The target was large ribosomal subunit protein eL30 from the Asgard group.

Target sequence: MSSKEEAVNLEKALRITLKTGKVIIGSKRSLKAIKKGQLRMIIKANNCPKRISSDIDKYCNEFEPKIDVYDFKGSSWDLGFLCGKPYMISVLGIVSAGDSEITKLIRG

Starting antibody Fv, with heavy (HC) and light (LC) chains each numbered sequentially: VH: EVQLVESGGGLVQPGGSLRLSCAASGFTLDDYHIHWVRQAPGKGLEWVASISPLYDITYYADSVKGRFTISADTSKNTAYLQMNSLRAEDTAVYYCARDLSSSGSSGYFGYWGQGTLVTVSS VL: DIQMTQSPSSLSASVGDRVTITCRASQSIDDYLAWYQQKPGKAPKLLIYSADSLQSGVPSRFSGSRSGTDFTLTISSLQPEDFATYYCQQSEIIPLTFGEGTKVEIK

The two are predicted to dock like this:
């Protein structure tokens, strides 16, 4: 799948998840949610700070249930834009995909 | 070697227009944010605009919104800043910058061109 | 908008001195802070990103640190080539904003 095809599919799935599902925005909130077993998936922007990215990978491997981690090719600016926010998003936690197939689309 | 070369600066009257070019080499334009940062003579740095060519998303400082347009032509590996309705306060050296590598961050200006001077004067 | 307050505006120091420049953000910016060096007539050069990460090719005498919203650039042993103006810049929130600069003069 080309980078442009992936971006289009992800944008569509995110819009559906935001309307019909539930997300957690931010690294601190997402890390807490991992520990509580609340997340089905985590999306990391390509510029996510190394320390935060390492913590996510560690927690996702150490806590149950196992959580899919997706390395988004876009930056935190792009992820924020795709989520309809005026601010950057480095880490997005997916609690519920809603009607989207986002968990199936993101196999990285 | 990553290189950015700005061109298109010059003297223009208030209300006029100018298009700056940023020719990139040593990397694929699609993979990185491209930024324009300006510096008025004897003053500090001011961010102007950014583009994510992969997603075709653009960002602007309030001082230039509605007047400036950032764009990219990935087939030419070149970014542009179209400047309309120019004002005296737009006088500055305009730098093109590539965002830092994908492993580092977004909004950090990792590689810079030499700059091109834009003078807006009656 | 996030205001970046940089201090001092200028300083003079001798070769070998330890130099410290500070930058305060008007609100939390996490670690989204960079330091740049600019010599007269030249484009800025990235030194530090993400508050404390050293850019490739930058001498190890440069380091960055954070305490809350206060950020520090340290030059452990000032060299003649370090004569320049230094800027901090936050990348947490649009619009991206710079400090006003610190001019470092070698005695």
């Amino acid at each position: 799948m080309s980078s442009k095809e992936e971006a289009v599919n992800l944008e569509k799935a995110l819009r559906i998840t935001l309307k019909t599902g539930k997300v957690i925005i931010g690294s601190k909130r997402s890390l807490k949610a991992i520990k509580k077993g609340q997340l089905r998936m985590i999306i990391k922007a390509n510029n996510c700070p190394k320390r935060i990215s390492s913590d996510i990978d560690k927690y996702c491997n150490e806590f149950e249930p196992k959580i899919d981690v997706y390395d988004f090719k876009g930056s935190s600016w792009d992820l924020g834009f795709l989520c309809g926010k005026p601010y950057m998003i480095s880490v997005l936690g997916i609690v519920s995909a809603g009607d989207s197939e986002i968990t199936k689309l993101i196999r990285g | 070697e990553v290189q950015l070369v700005e061109s298109g600066g010059g003297l223009v009257q208030p209300g006029g227009s100018l298009r700056l070019s940023c020719a990139a080499s040593g990397f694929t334009l699609d993979d990185y944010h491209i930024h324009w940062v300006r510096q008025a003579p004897g003053k500090g740095l001011e961010w102007v605009a950014s583009i994510s060519p992969l997603y075709d998303i653009t960002y602007y400082a309030d001082s230039v919104k509605g007047r400036f347009t950032i764009s990219a032509d990935t087939s030419k590996n070149t970014a542009y800043l179209q400047m309309n309705s120019l004002r005296a306060e737009d006088t500055a050296v305009y730098y093109c910058a590539r965002d830092l590598s994908s492993s580092g961050s977004s909004g950090y200006f990792g590689y810079w061109g030499q700059g091109t001077l834009v003078t807006v004067s009656s | 908008d996030i205001q970046m307050t940089q201090s001092p505006s200028s300083l003079s120091a001798s070769v070998g001195d330890r130099v410290t420049i500070t930058c305060r953000a008007s609100q939390s910016i996490d670690d989204y802070l960079a330091w740049y060096q600019q010599k007269p007539g030249k484009a800025p050069k990235l030194l530090i990103y993400s508050a404390d990460s050293l850019q490739s090719g930058v001498p190890s005498r440069f380091s960055g640190s954070r305490s809350g919203t206060d950020f520090t650039l340290t030059i452990s042993s000032l060299q003649p080539e370090d004569f320049a103006t230094y800027y901090c810049q936050q990348s947490e929130i649009i619009p991206l904003t710079f400090g006003e600069g610190t001019k470092v003069e070698i005695k």

Every structure and every effect on binding described here came from computation, not experiment.

The LC Leu96 to Ile variant of the binder was predicted to keep its affinity. In CDR-L3, leucine and isoleucine both rested against the target's Trp77. They have the same size and similar hydrophobicity, so moving the branch point apparently mattered little. The starting design remained the best design so far.

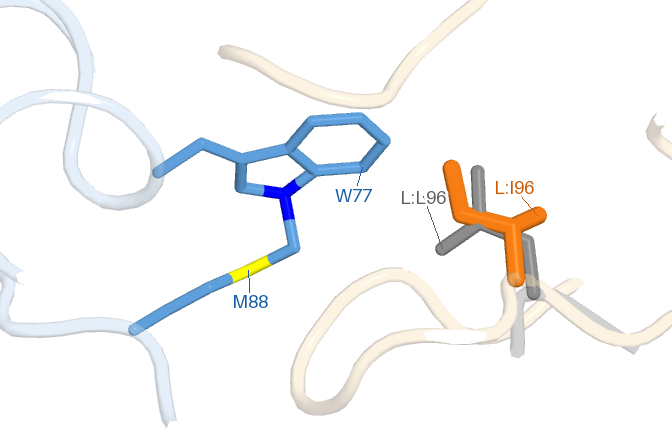
LC Leu96 to Ile beside the target's Trp77 and Met88, with the old side chain gray, the new one orange and target residues blue. Each close-up shows one of several predicted models, with close polar atoms joined by dashes; the description keeps to bonds found in a majority of the models.

With HC Ser52 to Asn and HC Ser106 to Asp, the modelled grip on the target was no tighter or looser than before. In CDR-H2, asparagine preserved serine's hydrogen bond to the target's Asp78. In CDR-H3, aspartate only grazed the target's Asn47, where serine had packed. HC Asp56 gained contact with the target's Lys4, while HC Tyr55 lost the target's Asp78 and LC Tyr32 its hydrogen bond to the target's Ser90. Neither substitution was kept.

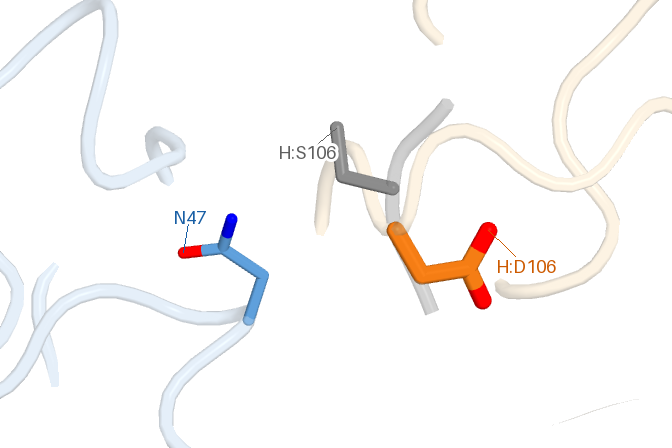
HC Ser106 to Asp near the target's Asn47, with the old binder laid onto the new pose.

Introducing HC His33 to Thr and LC Ile94 to Glu lowered the predicted affinity, and the mutant could not be placed reliably. HC His33, in CDR-H1, had hydrogen-bonded to the target's Ser75 and Asp78 and packed against Ser75 and Trp77. LC Ile94 had also lain against that tryptophan. Threonine may have been too short, or glutamate too polar for an aromatic neighbor. Both were discarded.

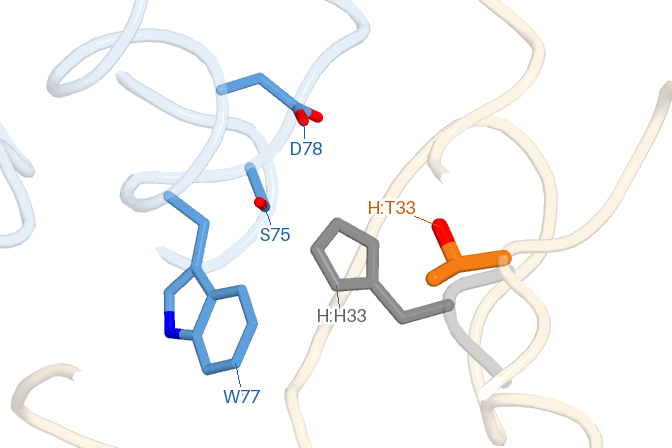
HC His33 to Thr with the target's Ser75, Trp77 and Asp78.

When HC Ile57 to Ala and HC Ser102 to Glu were engineered into the binder, the target was expected to find it a looser partner. HC Ile57, in CDR-H2, had covered the target's helical Asp78 and Phe81, whereas HC Ser102 had only brushed the target's Asn46. The mutant's pose was uncertain. Lost hydrophobic surface at HC position 57 was a plausible cause, though the added charge could have contributed. The pair was dropped.

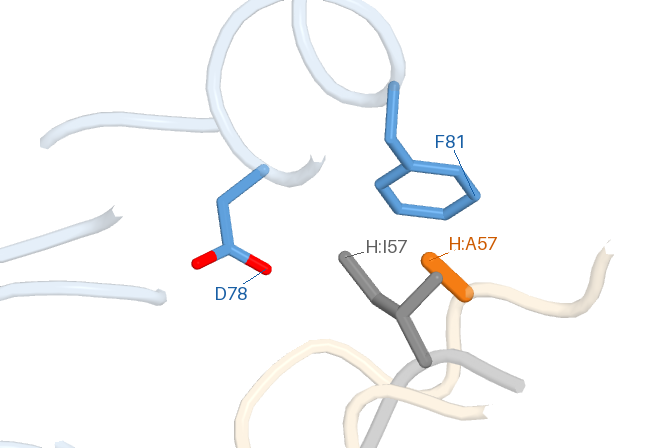
HC Ile57 to Ala with the target's Asp78 and Phe81.

HC Tyr59 to Trp was predicted to disfavor complex formation. This CDR-H2 tyrosine had both packed against the target's Trp77 and hydrogen-bonded to its backbone. Tryptophan is aromatic too, but it is bulkier and lacks the hydroxyl, so it probably could not do both jobs. No dependable pose emerged, and tyrosine stayed.

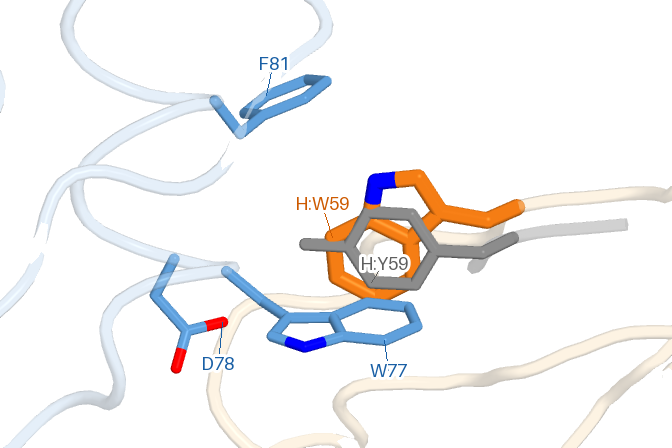
HC Tyr59 to Trp with the target's Trp77, Asp78 and Phe81.

The binder was next modified by LC Tyr32 to Gln, and its computed affinity fell. The CDR-L1 tyrosine had lain against the target's Pro49 and hydrogen-bonded to Ser90. Glutamine can form hydrogen bonds, but offers no flat ring for a proline to rest on, which may explain the loss. The modelled complex was unreliable, and the substitution was rejected.

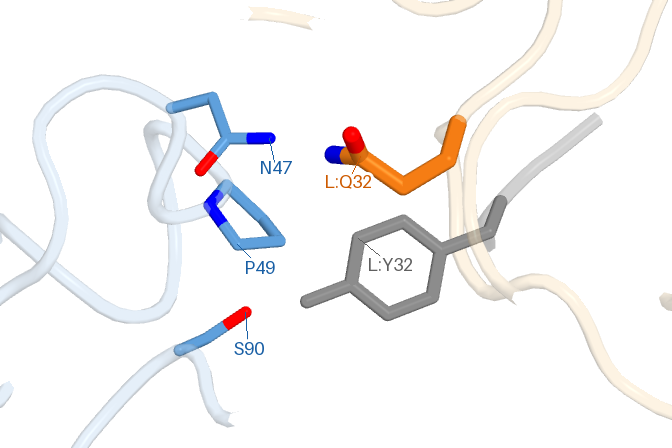
LC Tyr32 to Gln with the target's Asn47, Pro49 and Ser90.

The HC Ile57 to Tyr variant lost predicted affinity and had no well-defined placement. Isoleucine's contacts with the target's Asp78 and Phe81 were evidently not easy to replace with a large ring. Together with the earlier alanine mutant, this suggested a site sensitive to side-chain size and shape. Isoleucine was retained.

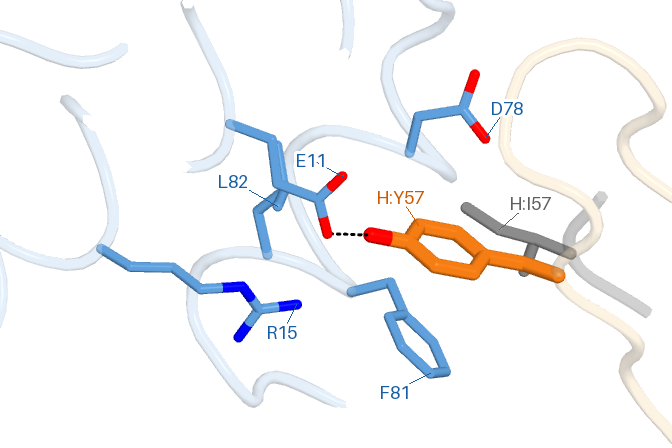
HC Ile57 to Tyr with the target's Glu11, Arg15, Asp78, Phe81 and Leu82.

The LC Asp31 to Phe variant's predicted grip was looser than before. This CDR-L1 aspartate had formed a salt bridge with Arg51, on a target helix. Phenylalanine cannot pair with a positive charge in that way, which was the likely cost, although the new pose was too uncertain to interpret. The starting design was still the best design so far.

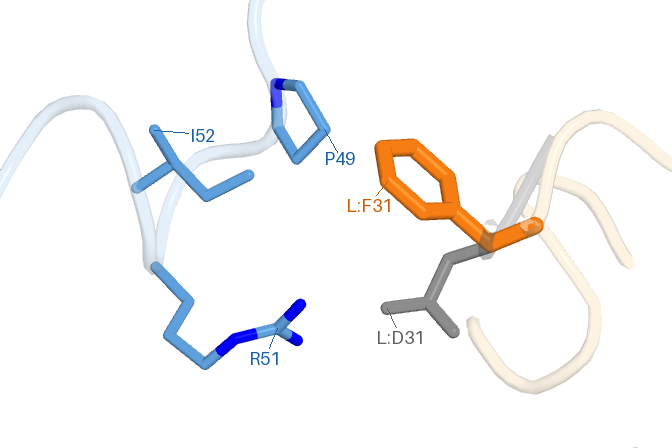
LC Asp31 to Phe with the target's Pro49, Arg51 and Ile52.

Introducing HC Ser105 to Tyr raised the predicted affinity. Local contacts did not explain this, since the CDR-H3 serine had only grazed the target's Asn47 and the tyrosine only grazed Asn46. Elsewhere, HC Leu54 gained packing with the target's Ala7, HC Tyr55 traded the target's Gly74 for Leu82, and HC Ser106 gained a hydrogen bond to the target's Asn46. The hydrogen bonds from HC Ser52 to the target's Asp78 and from LC Tyr32 to the target's Ser90 disappeared. The binder may have settled differently as a whole. This mutant became the best design so far.

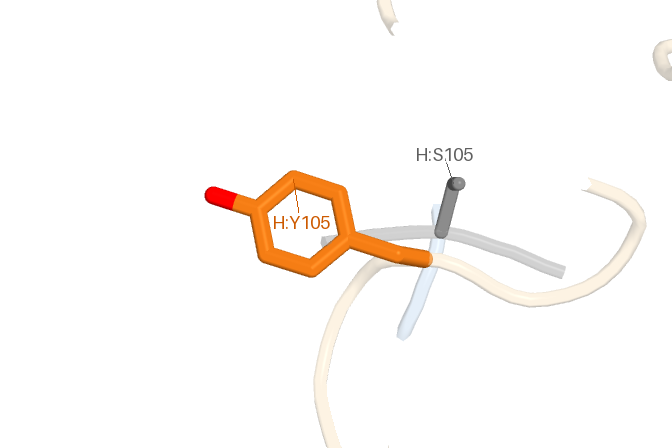
HC Ser105 to Tyr, with the old binder laid onto the new pose and no target residue close enough to be drawn.

With HC Ser52 to Phe, HC Gly104 to Asn and LC Ile93 to Gln engineered into it, the binder was predicted to be a far tighter partner. HC Ser52 had by then scarcely reached the target's Asp78, whereas phenylalanine spread across Lys73, Gly74 and Asp78. A ring can lie close over glycine, which has no side chain in the way. HC Asn104 lost the glycine's backbone hydrogen bond to the target's Asn46, and LC Gln93 touched the target's Met88 as isoleucine had.

Around them, HC His33 gained packing with the target's Trp77 and Asp78, and HC Ser106 with Trp77. HC Pro53 lost a backbone hydrogen bond to the target's Lys4, and LC Ile94 lost contact with the target's Met88. Phenylalanine offered the most visible explanation, but was never tested alone. All three substitutions entered the best design so far.

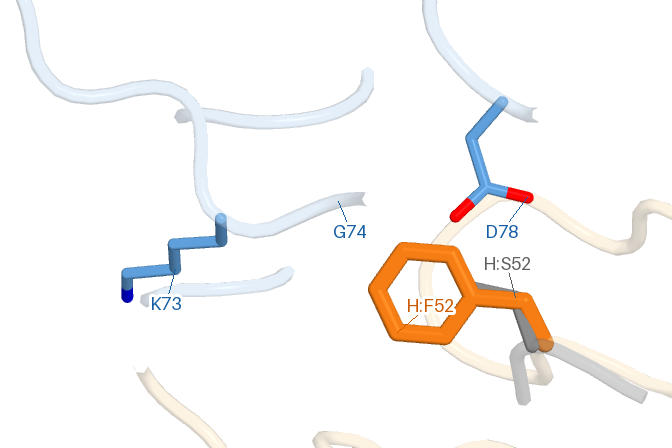
HC Ser52 to Phe with the target's Lys73, Gly74 and Asp78.

HC Tyr55 to Gly, HC Ile57 to Leu and LC Tyr32 to Trp were together predicted to disfavor complex formation strongly, leaving no credible pose. HC Tyr55 had covered the target's Ala7, Phe72 and Leu82, a hydrophobic patch that glycine could hardly fill. HC Ile57 had packed against the target's Asp78, Phe81 and Leu82. LC Tyr32 had touched the target's Asn47 and Pro49 and hydrogen-bonded to the Asn47 backbone. With all these contacts at stake, the cause could not be isolated, and nothing was kept.

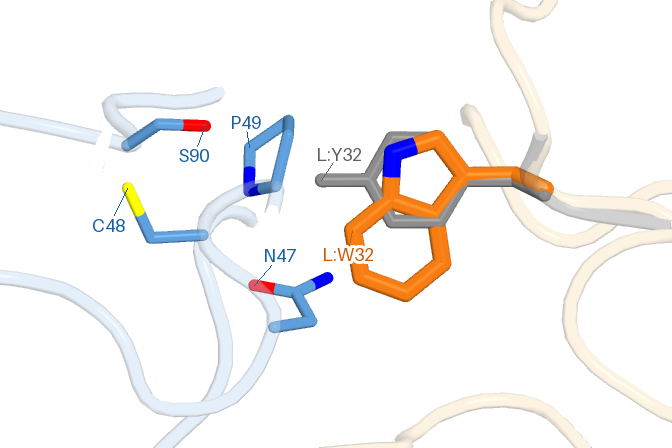
LC Tyr32 to Trp with the target's Asn47, Cys48, Pro49 and Ser90, the mutant laid onto the earlier pose.

The binder was then modified through HC Gly107 to Ala and LC Tyr32 to Met, and its predicted affinity fell. Alanine packed against the target's Trp77, which glycine had hardly reached. Methionine still touched the target's Asn47, but lost tyrosine's backbone hydrogen bond there and its contact with Pro49. LC Ser91 also lost its backbone hydrogen bond with the target's Trp77. New contacts from LC Asp30 to the target's Pro49, and a salt bridge from LC Asp52 to the target's Lys50, apparently did not compensate. Both substitutions were set aside.

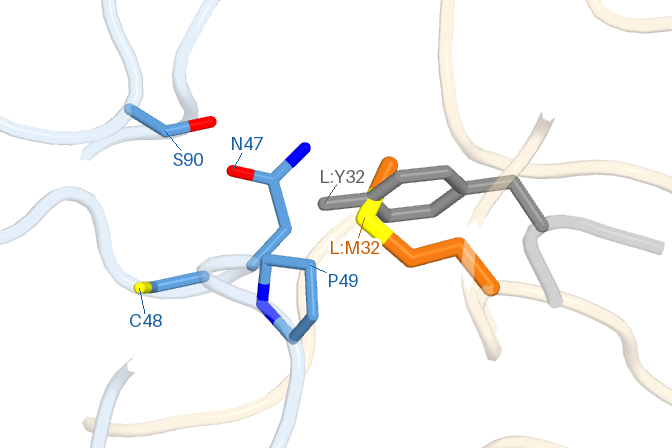
LC Tyr32 to Met with the target's Asn47, Cys48, Pro49 and Ser90.

The variant carrying HC Asp31 to Glu, HC Tyr55 to Lys and LC Leu96 to Met lost a great deal of computed affinity and could not be positioned with confidence. HC Asp31 had made no steady contact, and LC Leu96 had rested on the target's Trp77. Lysine was a natural suspect, because it replaced the ring covering the target's Ala7, Phe72 and Leu82 with a charged, flexible chain. Its share of the loss was unknown, and none of the three was adopted.

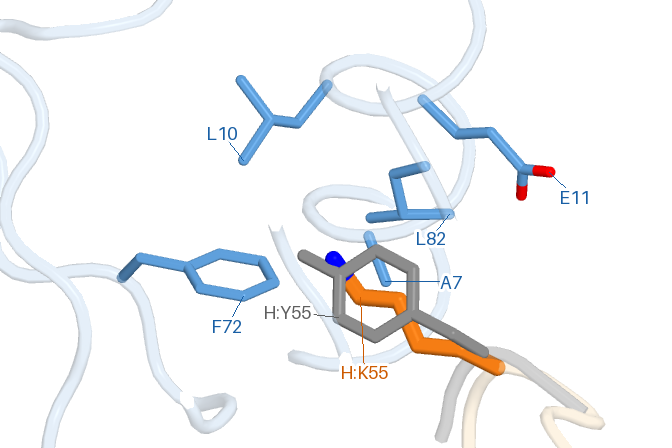
HC Tyr55 to Lys with the target's Ala7, Leu10, Glu11, Phe72 and Leu82, the mutant laid onto the earlier pose.

With HC Ser103 to Asp and LC Ile94 to Phe, the modelled grip was far looser than before. HC Ser103 had made only glancing contact with the target's Asn46, while LC Ile94 had packed against the target's Trp77. Phenylalanine may have crowded that tryptophan, or aspartate may have disturbed CDR-H3, but no trustworthy pose was available to decide. The best design so far was unchanged.

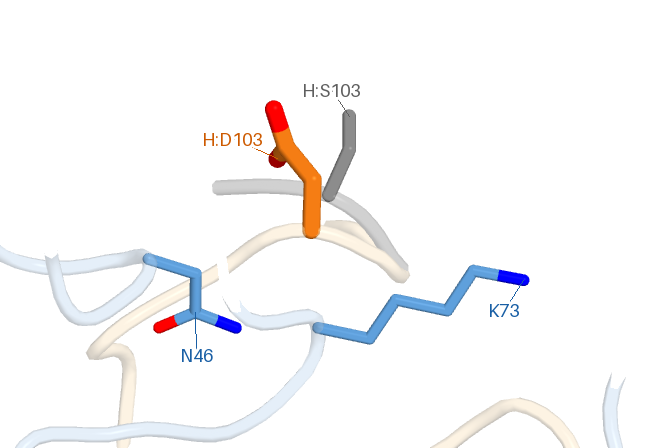
HC Ser103 to Asp with the target's Asn46 and Lys73, the mutant laid onto the earlier pose.

Introducing HC His33 to Ile and LC Leu96 to Phe sharply lowered the predicted affinity, and the binding geometry became uncertain. HC His33 had packed against the target's Trp77 and Asp78 and hydrogen-bonded to the latter, which isoleucine's side chain cannot do. Phenylalanine also added bulk where LC Leu96 had fitted against the target's Trp77. Either could have been responsible, and both were left behind.

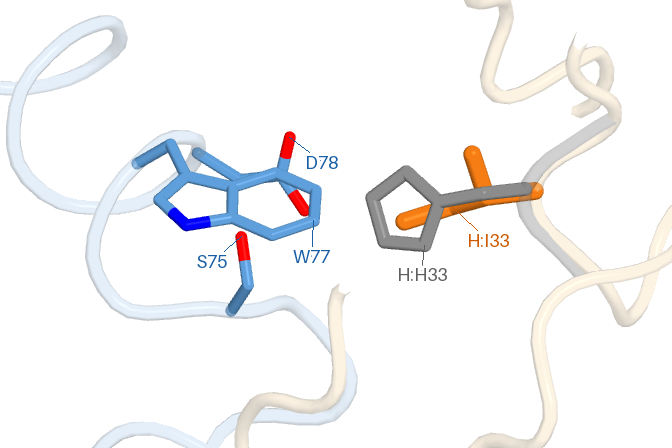
HC His33 to Ile with the target's Ser75, Trp77 and Asp78, the mutant laid onto the earlier pose.

When HC Ser106 to Ala and LC Ser91 to Leu were built in, the target was expected to find the binder a tighter partner. HC Ser106 had hydrogen-bonded to the target's Asn46 and touched Trp77. Alanine instead made backbone hydrogen bonds with Asn46 and Asn47 and packed against Asn47 and Ser75. LC Leu91 kept serine's backbone hydrogen bond with the target's Trp77 and added packing against it. HC Tyr105 gained a backbone-to-backbone hydrogen bond with the target's Asn46, and LC Tyr32 regained its bond to the target's Ser90. Closer loop contact and fuller burial of the tryptophan may both have helped, and the pair was kept.

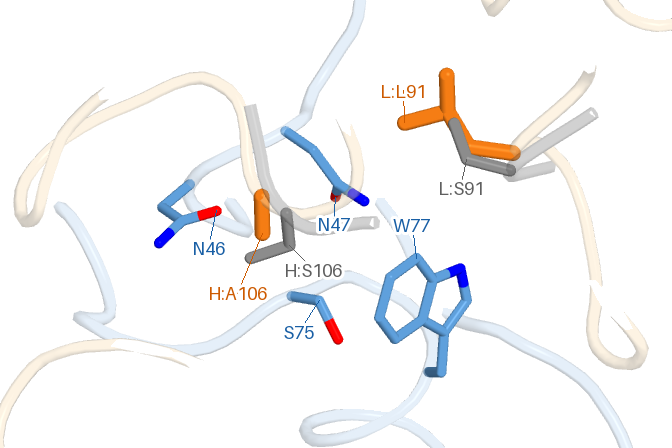
HC Ser106 to Ala and LC Ser91 to Leu with the target's Asn46, Asn47, Ser75 and Trp77.

That mutant was the best design overall, with a confidently modelled interface and far stronger predicted binding than the start. It carried HC Phe52, Asn104, Tyr105 and Ala106, together with LC Leu91 and Gln93.

Final sequence: VH: EVQLVESGGGLVQPGGSLRLSCAASGFTLDDYHIHWVRQAPGKGLEWVASIFPLYDITYYADSVKGRFTISADTSKNTAYLQMNSLRAEDTAVYYCARDLSSSNYAGYFGYWGQGTLVTVSS VL: DIQMTQSPSSLSASVGDRVTITCRASQSIDDYLAWYQQKPGKAPKLLIYSADSLQSGVPSRFSGSRSGTDFTLTISSLQPEDFATYYCQQLEQIPLTFGEGTKVEIK

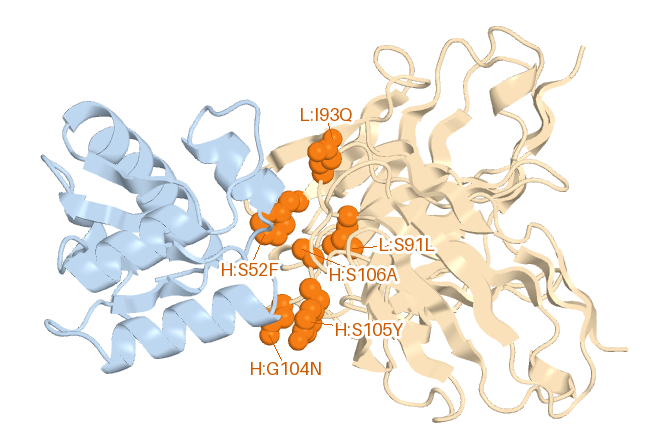
The whole final complex, with the target pale blue, the binder pale orange and side chains that differ from the start as orange spheres.

The predictions favored a binder built around the target's Trp77 and Asp78. The tryptophan was enclosed by HC His33, His35 and Tyr59 and by medium-sized aliphatic side chains at LC positions 91, 94 and 96, the last accepting leucine or isoleucine. HC His33 and Tyr59 also supplied hydrogen bonds to the aspartate. Nearby, the favored design placed HC Phe52 over the target's Lys73 and Gly74, and HC Tyr55 and Ile57 over the hydrophobic surface formed by the target's Ala7, Phe72, Phe81 and Leu82.

At the target's loop from Asn46 to Pro49, the predictions favored backbone hydrogen bonds from HC Tyr105 and a small HC Ala106, along with the ring and hydroxyl of LC Tyr32. The target's Arg51 was best met by an acidic CDR-L1 residue, LC Asp31 at the start and LC Asp30 at the end.

Single substitutions argued against larger rings at HC positions 57 and 59, glutamine at LC position 32 and phenylalanine in place of LC Asp31. Combined mutants cautioned, less directly, against replacing HC His33 or Tyr55, or putting charge or phenylalanine at the LC positions beside the target's Trp77. The predicted gains came from mutants that left these anchors in place and changed the small residues around them.